User: My target is the bacterial phosphocarrier protein HPr: MQQKKAKKAKGSFKVKNEKGLHTRPSTELVKCSSTFNSRIHLYYRNYTVNAKSLLGILMLAAGRGAKIRIEAIGEDAMAAIDSILDLANNKFNIKY

My starting design is a nanobody: QLQLQESGPGLVKPSETLSLTCTVSGGSVSSRGSEWGWIRQPPGKGLEWIGDINSSGITNYNPSLENRVTISVDTSKNQFSLKLSSVTAADTAVYYCARAHLDLRTGDTSLVRGQGTLVTVSS

Co-folded model of the target and the binder:
């Protein structure tokens, strides 16, 4: 069996956006996550969602200050985590 | 006007497969920019995302359920469906079908949800 070494990366961020992960930051998050091949999961409270699912992210209902944990598994896992954390730190390119 | 209606059995025996269908009216299940999905609310708990499927057939599933979930589309009937295998009492919940739509002009999303149908898993 040919083995492909799957990279695993983890991170977390707090939601800085005043209105939380409302529709616009959620859209930016999906767009970013979808550029990577890795499987990317978000964890908040007792919920887990696929970071590539707009419906899933919206169901988190994460407000300002929510701590979101991220896990990525795949060849580009580290790049995925780095990009998502940078995006979140910039408030998902949303001034509010 | 887009409307979503859940249908399926309200009682399912443990270890069997929960099967629900969502009928879409006032719009097309093939609409670009839309994700068609299932969410549920167990008694006394918040909403839980189950999974969704887009117009290209790409599925995204809740990792805690993905081994047991299949979401599919029947374009000829303008429907999409949920199958959740090997159910237990923990799967008792109100199940909703939903559409999440991305408005490419504004970057905003919209969410339309059905009325919900209670599915009880019991002997």
């Amino acid at each position: 069996m040919q083995q492909k070494k799957a990279k695993k990366a983890k991170g977390s961020f707090k939601v800085k956006n005043e209105k939380g992960l409302h529709t616009r930051p959620s859209t930016e998050l999906v767009k970013c996550s979808s550029t990577f091949n890795s499987r990317i999961h978000l964890y908040y409270r007792n919920y887990t969602v696929n970071a590539k699912s707009l419906l899933g992210i919206l169901m988190l209902a994460a407000g300002r200050g929510a701590k979101i944990r991220i896990e990525a598994i795949g060849e580009d896992a580290m790049a995925a985590i780095d990009s998502i954390l940078d995006l979140a730190n910039n408030k998902f390119n949303i001034k509010y | 006007q887009l409307q979503l209606q859940e249908s399926g059995p309200g009682l399912v025996k443990p270890s069997e497969t929960l099967s629900l269908t969502c009928t879409v009216s006032g719009g097309s299940v093939s609409s670009r920019g839309s994700e068609w999905g299932w969410i549920r609310q167990p008694p006394g708990k918040g909403l839980e995302w189950i999974g969704d499927i887009n117009s290209s057939g790409i599925t995204n599933y809740n990792p805690s359920l993905e081994n047991r979930v299949t979401i599919s589309v029947d374009t000829s009937k303008n429907q999409f469906s949920l199958k959740l295998s090997s159910v237990t009492a923990a799967d008792t919940a109100v199940y909703y079908c939903a559409r999440a739509h991305l408005d490419l002009r504004t970057g905003d999303t919209s969410l339309v949800r059905g009325q919900g149908t209670l599915v009880t898993v019991s002997s």

How does it sit on the target?

Expert: All structures and outcomes here are computed, not measured, with binding judged from each variant's modelled interface. Numbering runs sequentially along each chain.

The nanobody gathers around the target's helical Leu54 and Leu55. Its Glu35 hydrogen-bonds to their backbone, while Ala98 and Ala100 lie against Leu55. Framework Trp49 covers a target patch including Val49, Leu55 and Met59, CDR2 meets target Ser53, and CDR3 reaches target Thr23 and Thr27.

User: Binder Thr109, in CDR3, rests against target Thr23 and Leu54. What does T109R do to affinity?

Expert: It sharply reduces predicted affinity. No reliable pose emerges, though arginine may simply be too long to fit against these helical residues.

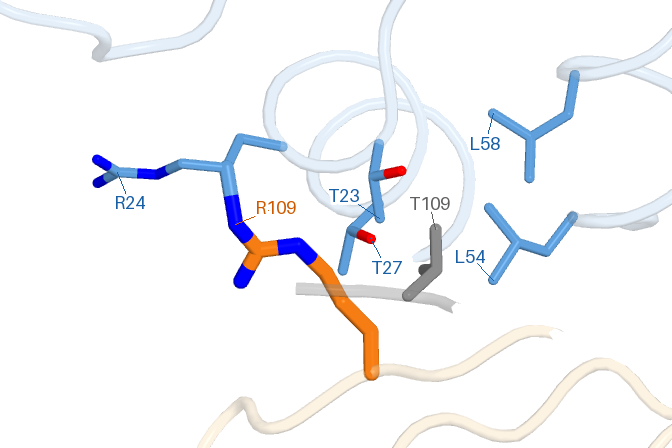
T109R is shown near target Thr23 and Leu54, with the old side chain gray, the new one orange and target residues blue. The close-ups each come from a single predicted structure, whose polar contacts are dashed; only those that persist from model to model count as bonds in the text.

User: Asp52, in CDR2, hydrogen-bonds to target Ser53 and touches Leu55. Would D52F strengthen binding?

Expert: No, predicted binding stays about the same, so the incumbent remains. The pose shifts, laying Phe52 against target Ser53, Leu55, Gly56 and Met59. Binder Glu35 picks up a hydrogen bond to Ser53, but binder Ile39 leaves Met59. Gains and losses plausibly cancel.

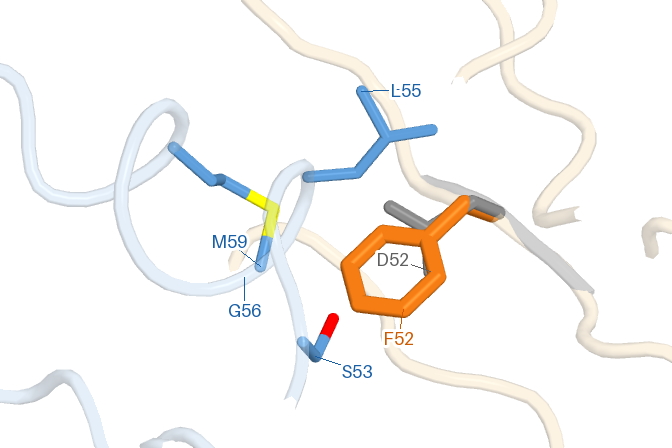
D52F is shown by target Ser53, Leu55 and Met59, with the old binder overlaid on the new pose.

User: Back at binder Thr109, beside target Thr23 and Leu54, how does T109H stack up against the incumbent?

Expert: Behind it in predicted binding. His109 hydrogen-bonds to Thr23 but loses Leu54, suggesting that the ring fits poorly despite the added bond.

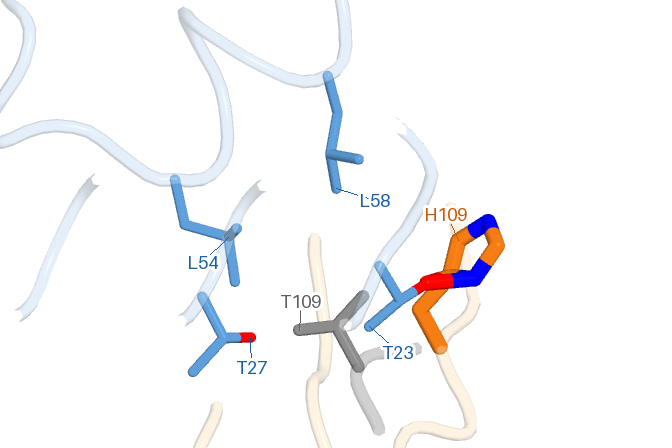
T109H is shown near target Thr23, Thr27 and Leu54.

User: Ala100, in CDR3, lies against target Leu54 and Leu55. Is the A100W candidate tighter or looser?

Expert: Much looser, by prediction. The model finds no convincing placement, probably because tryptophan needs space that the leucines occupy.

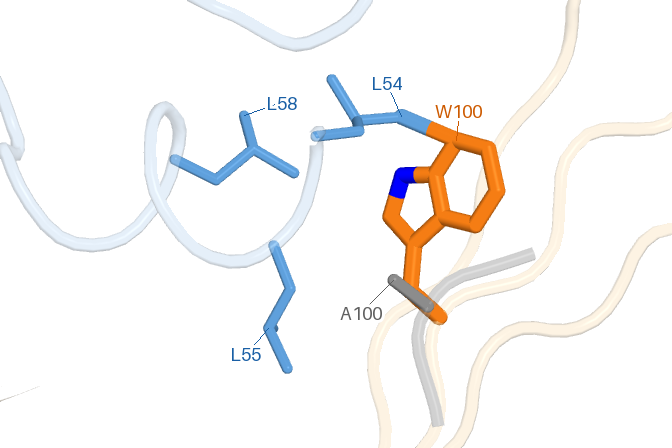
A100W is shown beside target Leu54, Leu55 and Leu58.

User: Is D52Y, replacing the binder aspartate that meets target Ser53 and Leu55, tolerated without loss of affinity?

Expert: Yes, predicted affinity is about unchanged, and the incumbent stays. In a shifted pose, Tyr52 hydrogen-bonds to Ser53 and touches target Leu55 and Gly56. As with phenylalanine, some framework contacts with target Val49 and Met59 disappear, perhaps offsetting the gains.

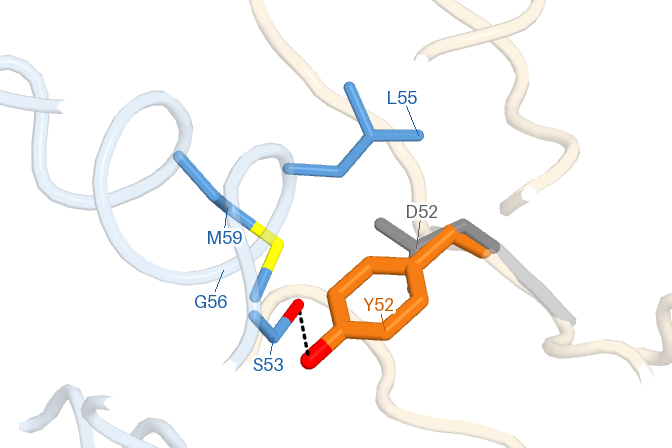
D52Y is shown by target Ser53, Leu55 and Gly56, with the old binder overlaid on the new pose.

User: Glu35, in CDR1, touches target Leu54 and hydrogen-bonds to the backbone there and at Leu55. What does E35V do to affinity?

Expert: It greatly lowers predicted affinity, leaving the pose uncertain. Valine's side chain cannot make those hydrogen bonds, which likely anchor the nanobody.

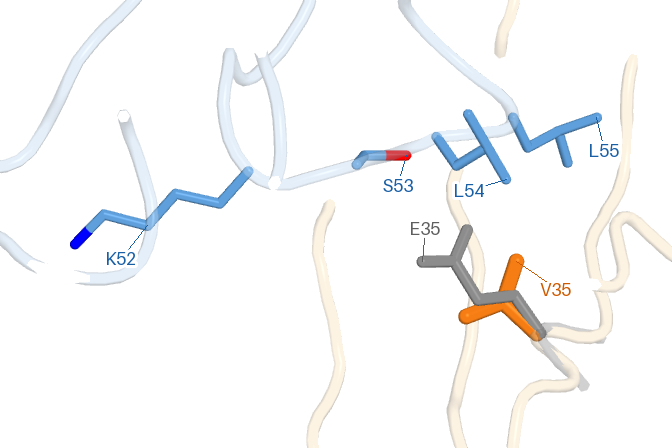
E35V is shown near target Ser53, Leu54 and Leu55.

User: If the binder carried T109A, where threonine meets target Thr23 and Leu54, would binding get stronger?

Expert: Yes, it is predicted to, and this candidate becomes the incumbent. Ala109 keeps only the Thr23 contact. No new contact explains the gain, but a smaller side chain may let CDR3 settle more comfortably.

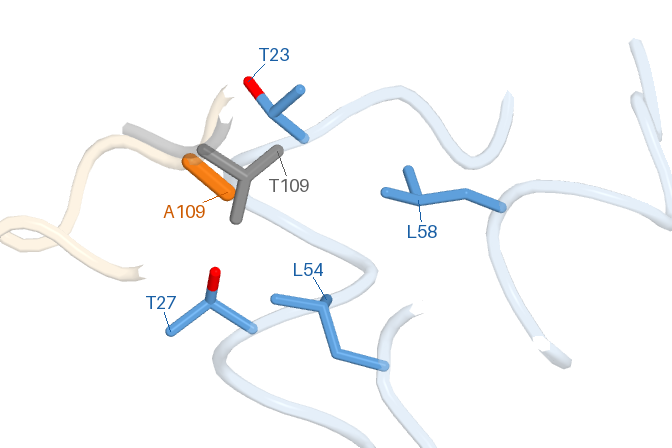
T109A is shown near target Thr23 and Leu54.

User: How does adding A100F, at the binder alanine against target Leu54 and Leu55, compare with this incumbent?

Expert: Far behind in modelled binding, with no dependable pose. Together with tryptophan, it suggests that this site lacks room for an aromatic ring.

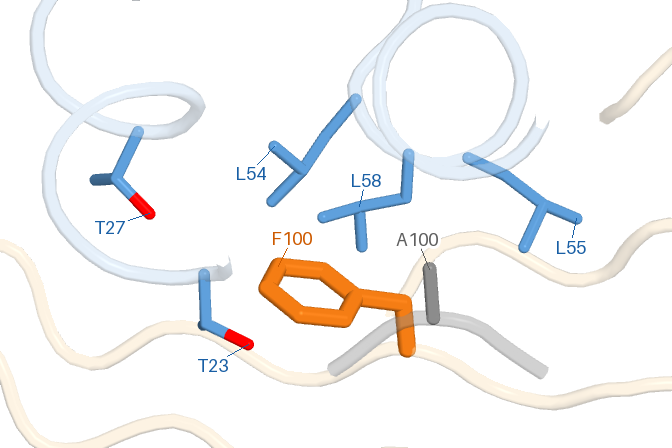
A100F is shown beside target Leu54, Leu55 and Leu58.

User: Binder Asp52 still contacts target Ser53 and Leu55. Does D52Q make a tighter or looser binder?

Expert: A much looser one in the prediction. Gln52 keeps the Ser53 hydrogen bond but loses Leu55, while binder Trp49 and Asn60 lose their packing against target Met59 and Ser53, respectively. Glutamine may disturb its neighbors without the compensating surface of a ring.

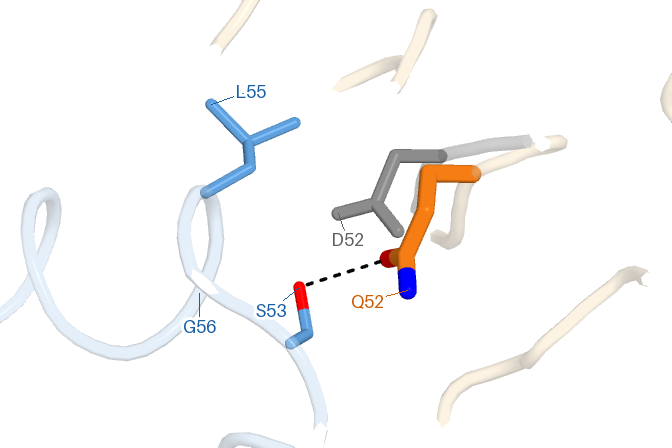
D52Q is shown beside target Ser53, Leu55 and Gly56.

User: In CDR3, Leu102 touches target Thr27 and Ala109 touches target Thr23. Are L102T and A109M tolerated together?

Expert: No, much predicted affinity is lost. Thr102 only grazes target Leu54, while Met109 reaches Thr23, Thr27 and Leu54. Crowding by methionine would fit the other results at 109, but neither mutation is isolated.

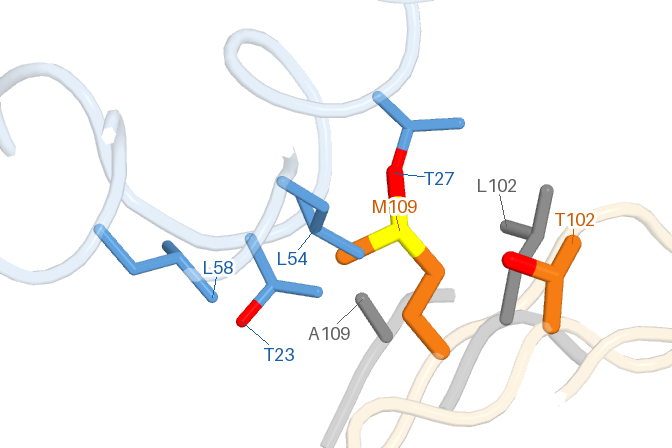
L102T and A109M are shown near target Thr23, Thr27 and Leu54.

User: Thr106, in CDR3, just brushes target Arg24. What does T106D do to affinity?

Expert: It leaves predicted affinity about where it is, so Thr106 stays. Asp106 makes no lasting target contact, so its charge apparently goes unused.

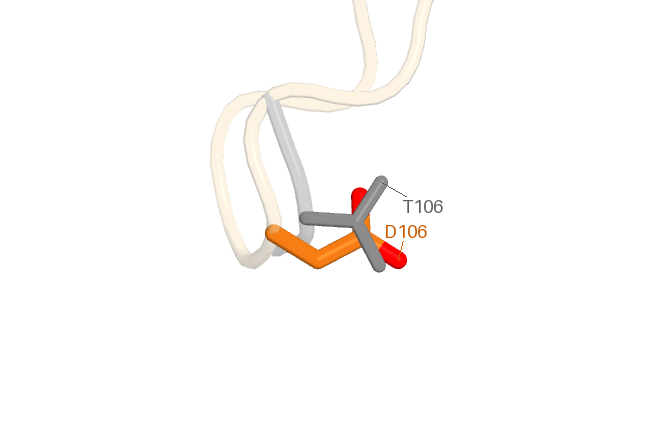
T106D is shown with no target residue close enough to draw.

User: Would A109Q, at the binder alanine touching target Thr23, strengthen binding?

Expert: No, predicted binding weakens greatly. Gln109 touches Thr23 and hydrogen-bonds to it, but as with histidine, the added bulk seems to outweigh the bond.

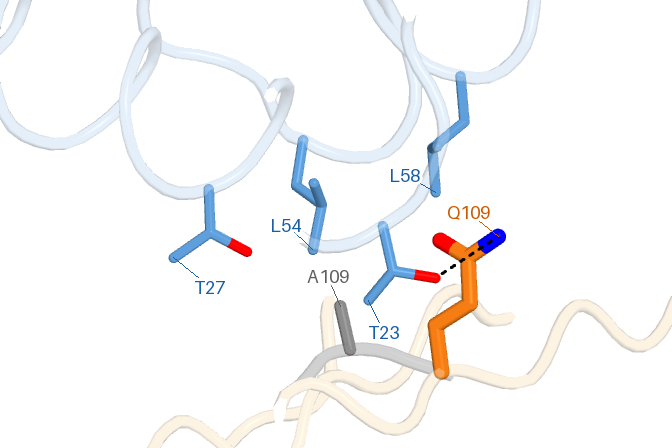
A109Q is shown near target Thr23, Thr27 and Leu54.

User: Gly37, in CDR1, lightly touches target Leu55. How does G37A stack up?

Expert: Far behind the incumbent in computed binding. There is no trustworthy pose to inspect, but even a methyl group may crowd Leu55 or disturb the nanobody's own packing.

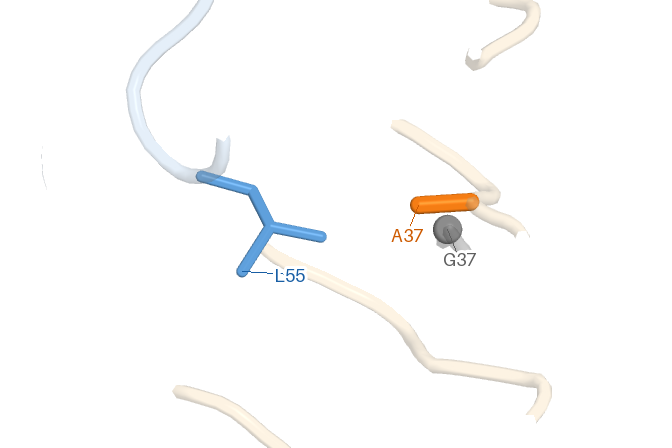
G37A is shown beside target Leu55.

User: Take G37Y with A109G, at the binder positions by target Leu55 and Thr23, respectively. Tighter or looser?

Expert: Far looser, the model predicts, and it cannot place the binder reliably. Crowding by tyrosine would agree with G37A, though the effect of Gly109 cannot be separated.

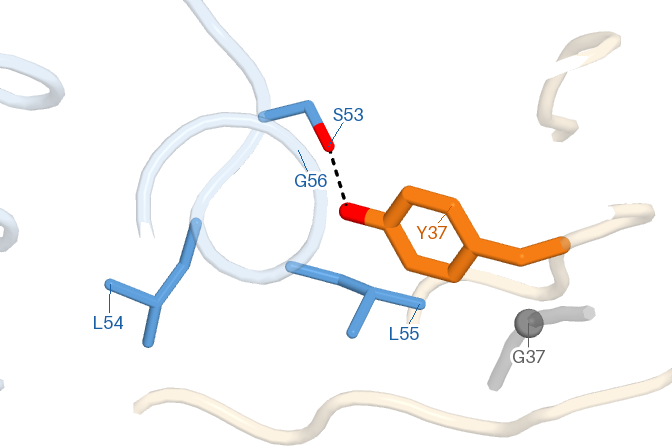
G37Y is shown near target Ser53, Leu54 and Leu55.

User: In CDR3, Leu102 rests on target Thr27, and Leu111 skims target Leu55 and Met59. Are L102A and L111V tolerated together?

Expert: Yes, predicted affinity even improves, and both join Ala109 in the incumbent. Ala102 grazes target Thr27 and Leu54, Val111 grazes target Leu55 and Leu58, and binder Asp52 loses its Leu55 contact. These contacts do not explain the gain. A slimmer CDR3 may fit better, but neither mutation can be credited alone.

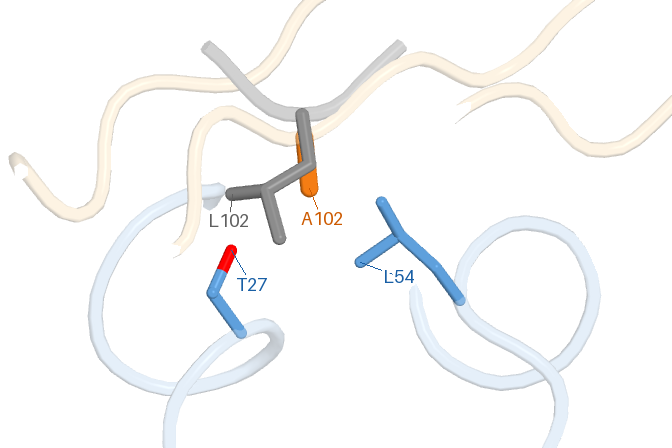
L102A is shown near target Thr27 and Leu54.

User: Binder Asp52 hydrogen-bonds to target Ser53, and CDR3's Gly107 brushes target Thr23, Arg24 and Thr27. What do D52M and G107S together do to affinity?

Expert: They reduce it steeply in the prediction. Ser107 touches Thr27 and hydrogen-bonds to target Glu28, but Met52 hardly reaches Ser53, and binder Asn60 and Ala109 lose their packing against Ser53 and Thr23, respectively. Those losses may dominate, though either mutation could be responsible.

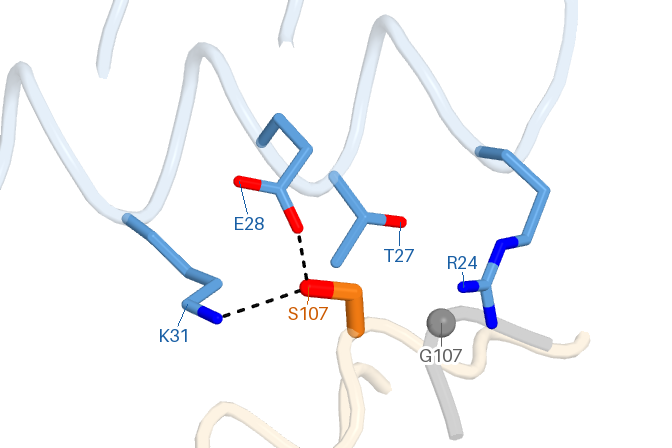
G107S is shown near target Thr27, Glu28 and Lys31.

User: Asn60, in CDR2, hydrogen-bonds to target Asn50 and lies against it and Ser53. Would N60Y strengthen binding?

Expert: Yes, predicted binding strengthens, and the mutation is kept. Tyr60 gives up the hydrogen bond but spans target Asn50, Lys52 and Ser53. Its broad ring probably covers this junction of strand and loop better.

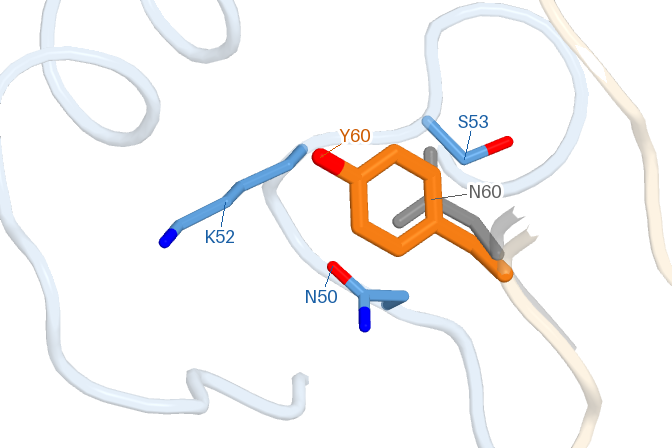
N60Y is shown beside target Asn50, Lys52 and Ser53.

User: Which candidate ranks highest overall?

Expert: The one carrying N60Y, L102A, T109A and L111V: QLQLQESGPGLVKPSETLSLTCTVSGGSVSSRGSEWGWIRQPPGKGLEWIGDINSSGITYYNPSLENRVTISVDTSKNQFSLKLSSVTAADTAVYYCARAHADLRTGDASVVRGQGTLVTVSS

Its predicted binding is far better than the starting design's, and its interface is modelled with confidence. Binder Glu66 and Asp108 form salt bridges with target Arg39 and Arg24, respectively, and the CDR3 backbone hydrogen-bonds to target Arg24 and Thr27.

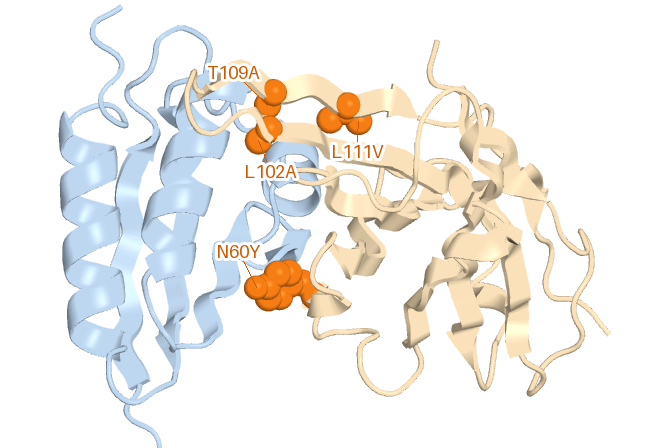
The whole final complex is shown with the target pale blue, the binder pale orange and the side chains changed from the start as orange spheres.

User: What does this target want from a binder?

Expert: The predictions favor a close fit around target Leu54 and Leu55, with binder Glu35 bonding to their backbone, tiny Gly37 and Ala100 leaving them room, and hydrophobic Trp49 and Ile39 covering target Met59. In CDR2, they favor tyrosine at 60 and accept aspartate, phenylalanine or tyrosine at 52. In CDR3, they favor alanine at 109, with Ala102 and Val111 supported only as a pair.

They disfavor valine at binder position 35, enlarging 37, aromatic rings at 100, glutamine at 52, and long or bulky side chains at 109, even those that add a hydrogen bond.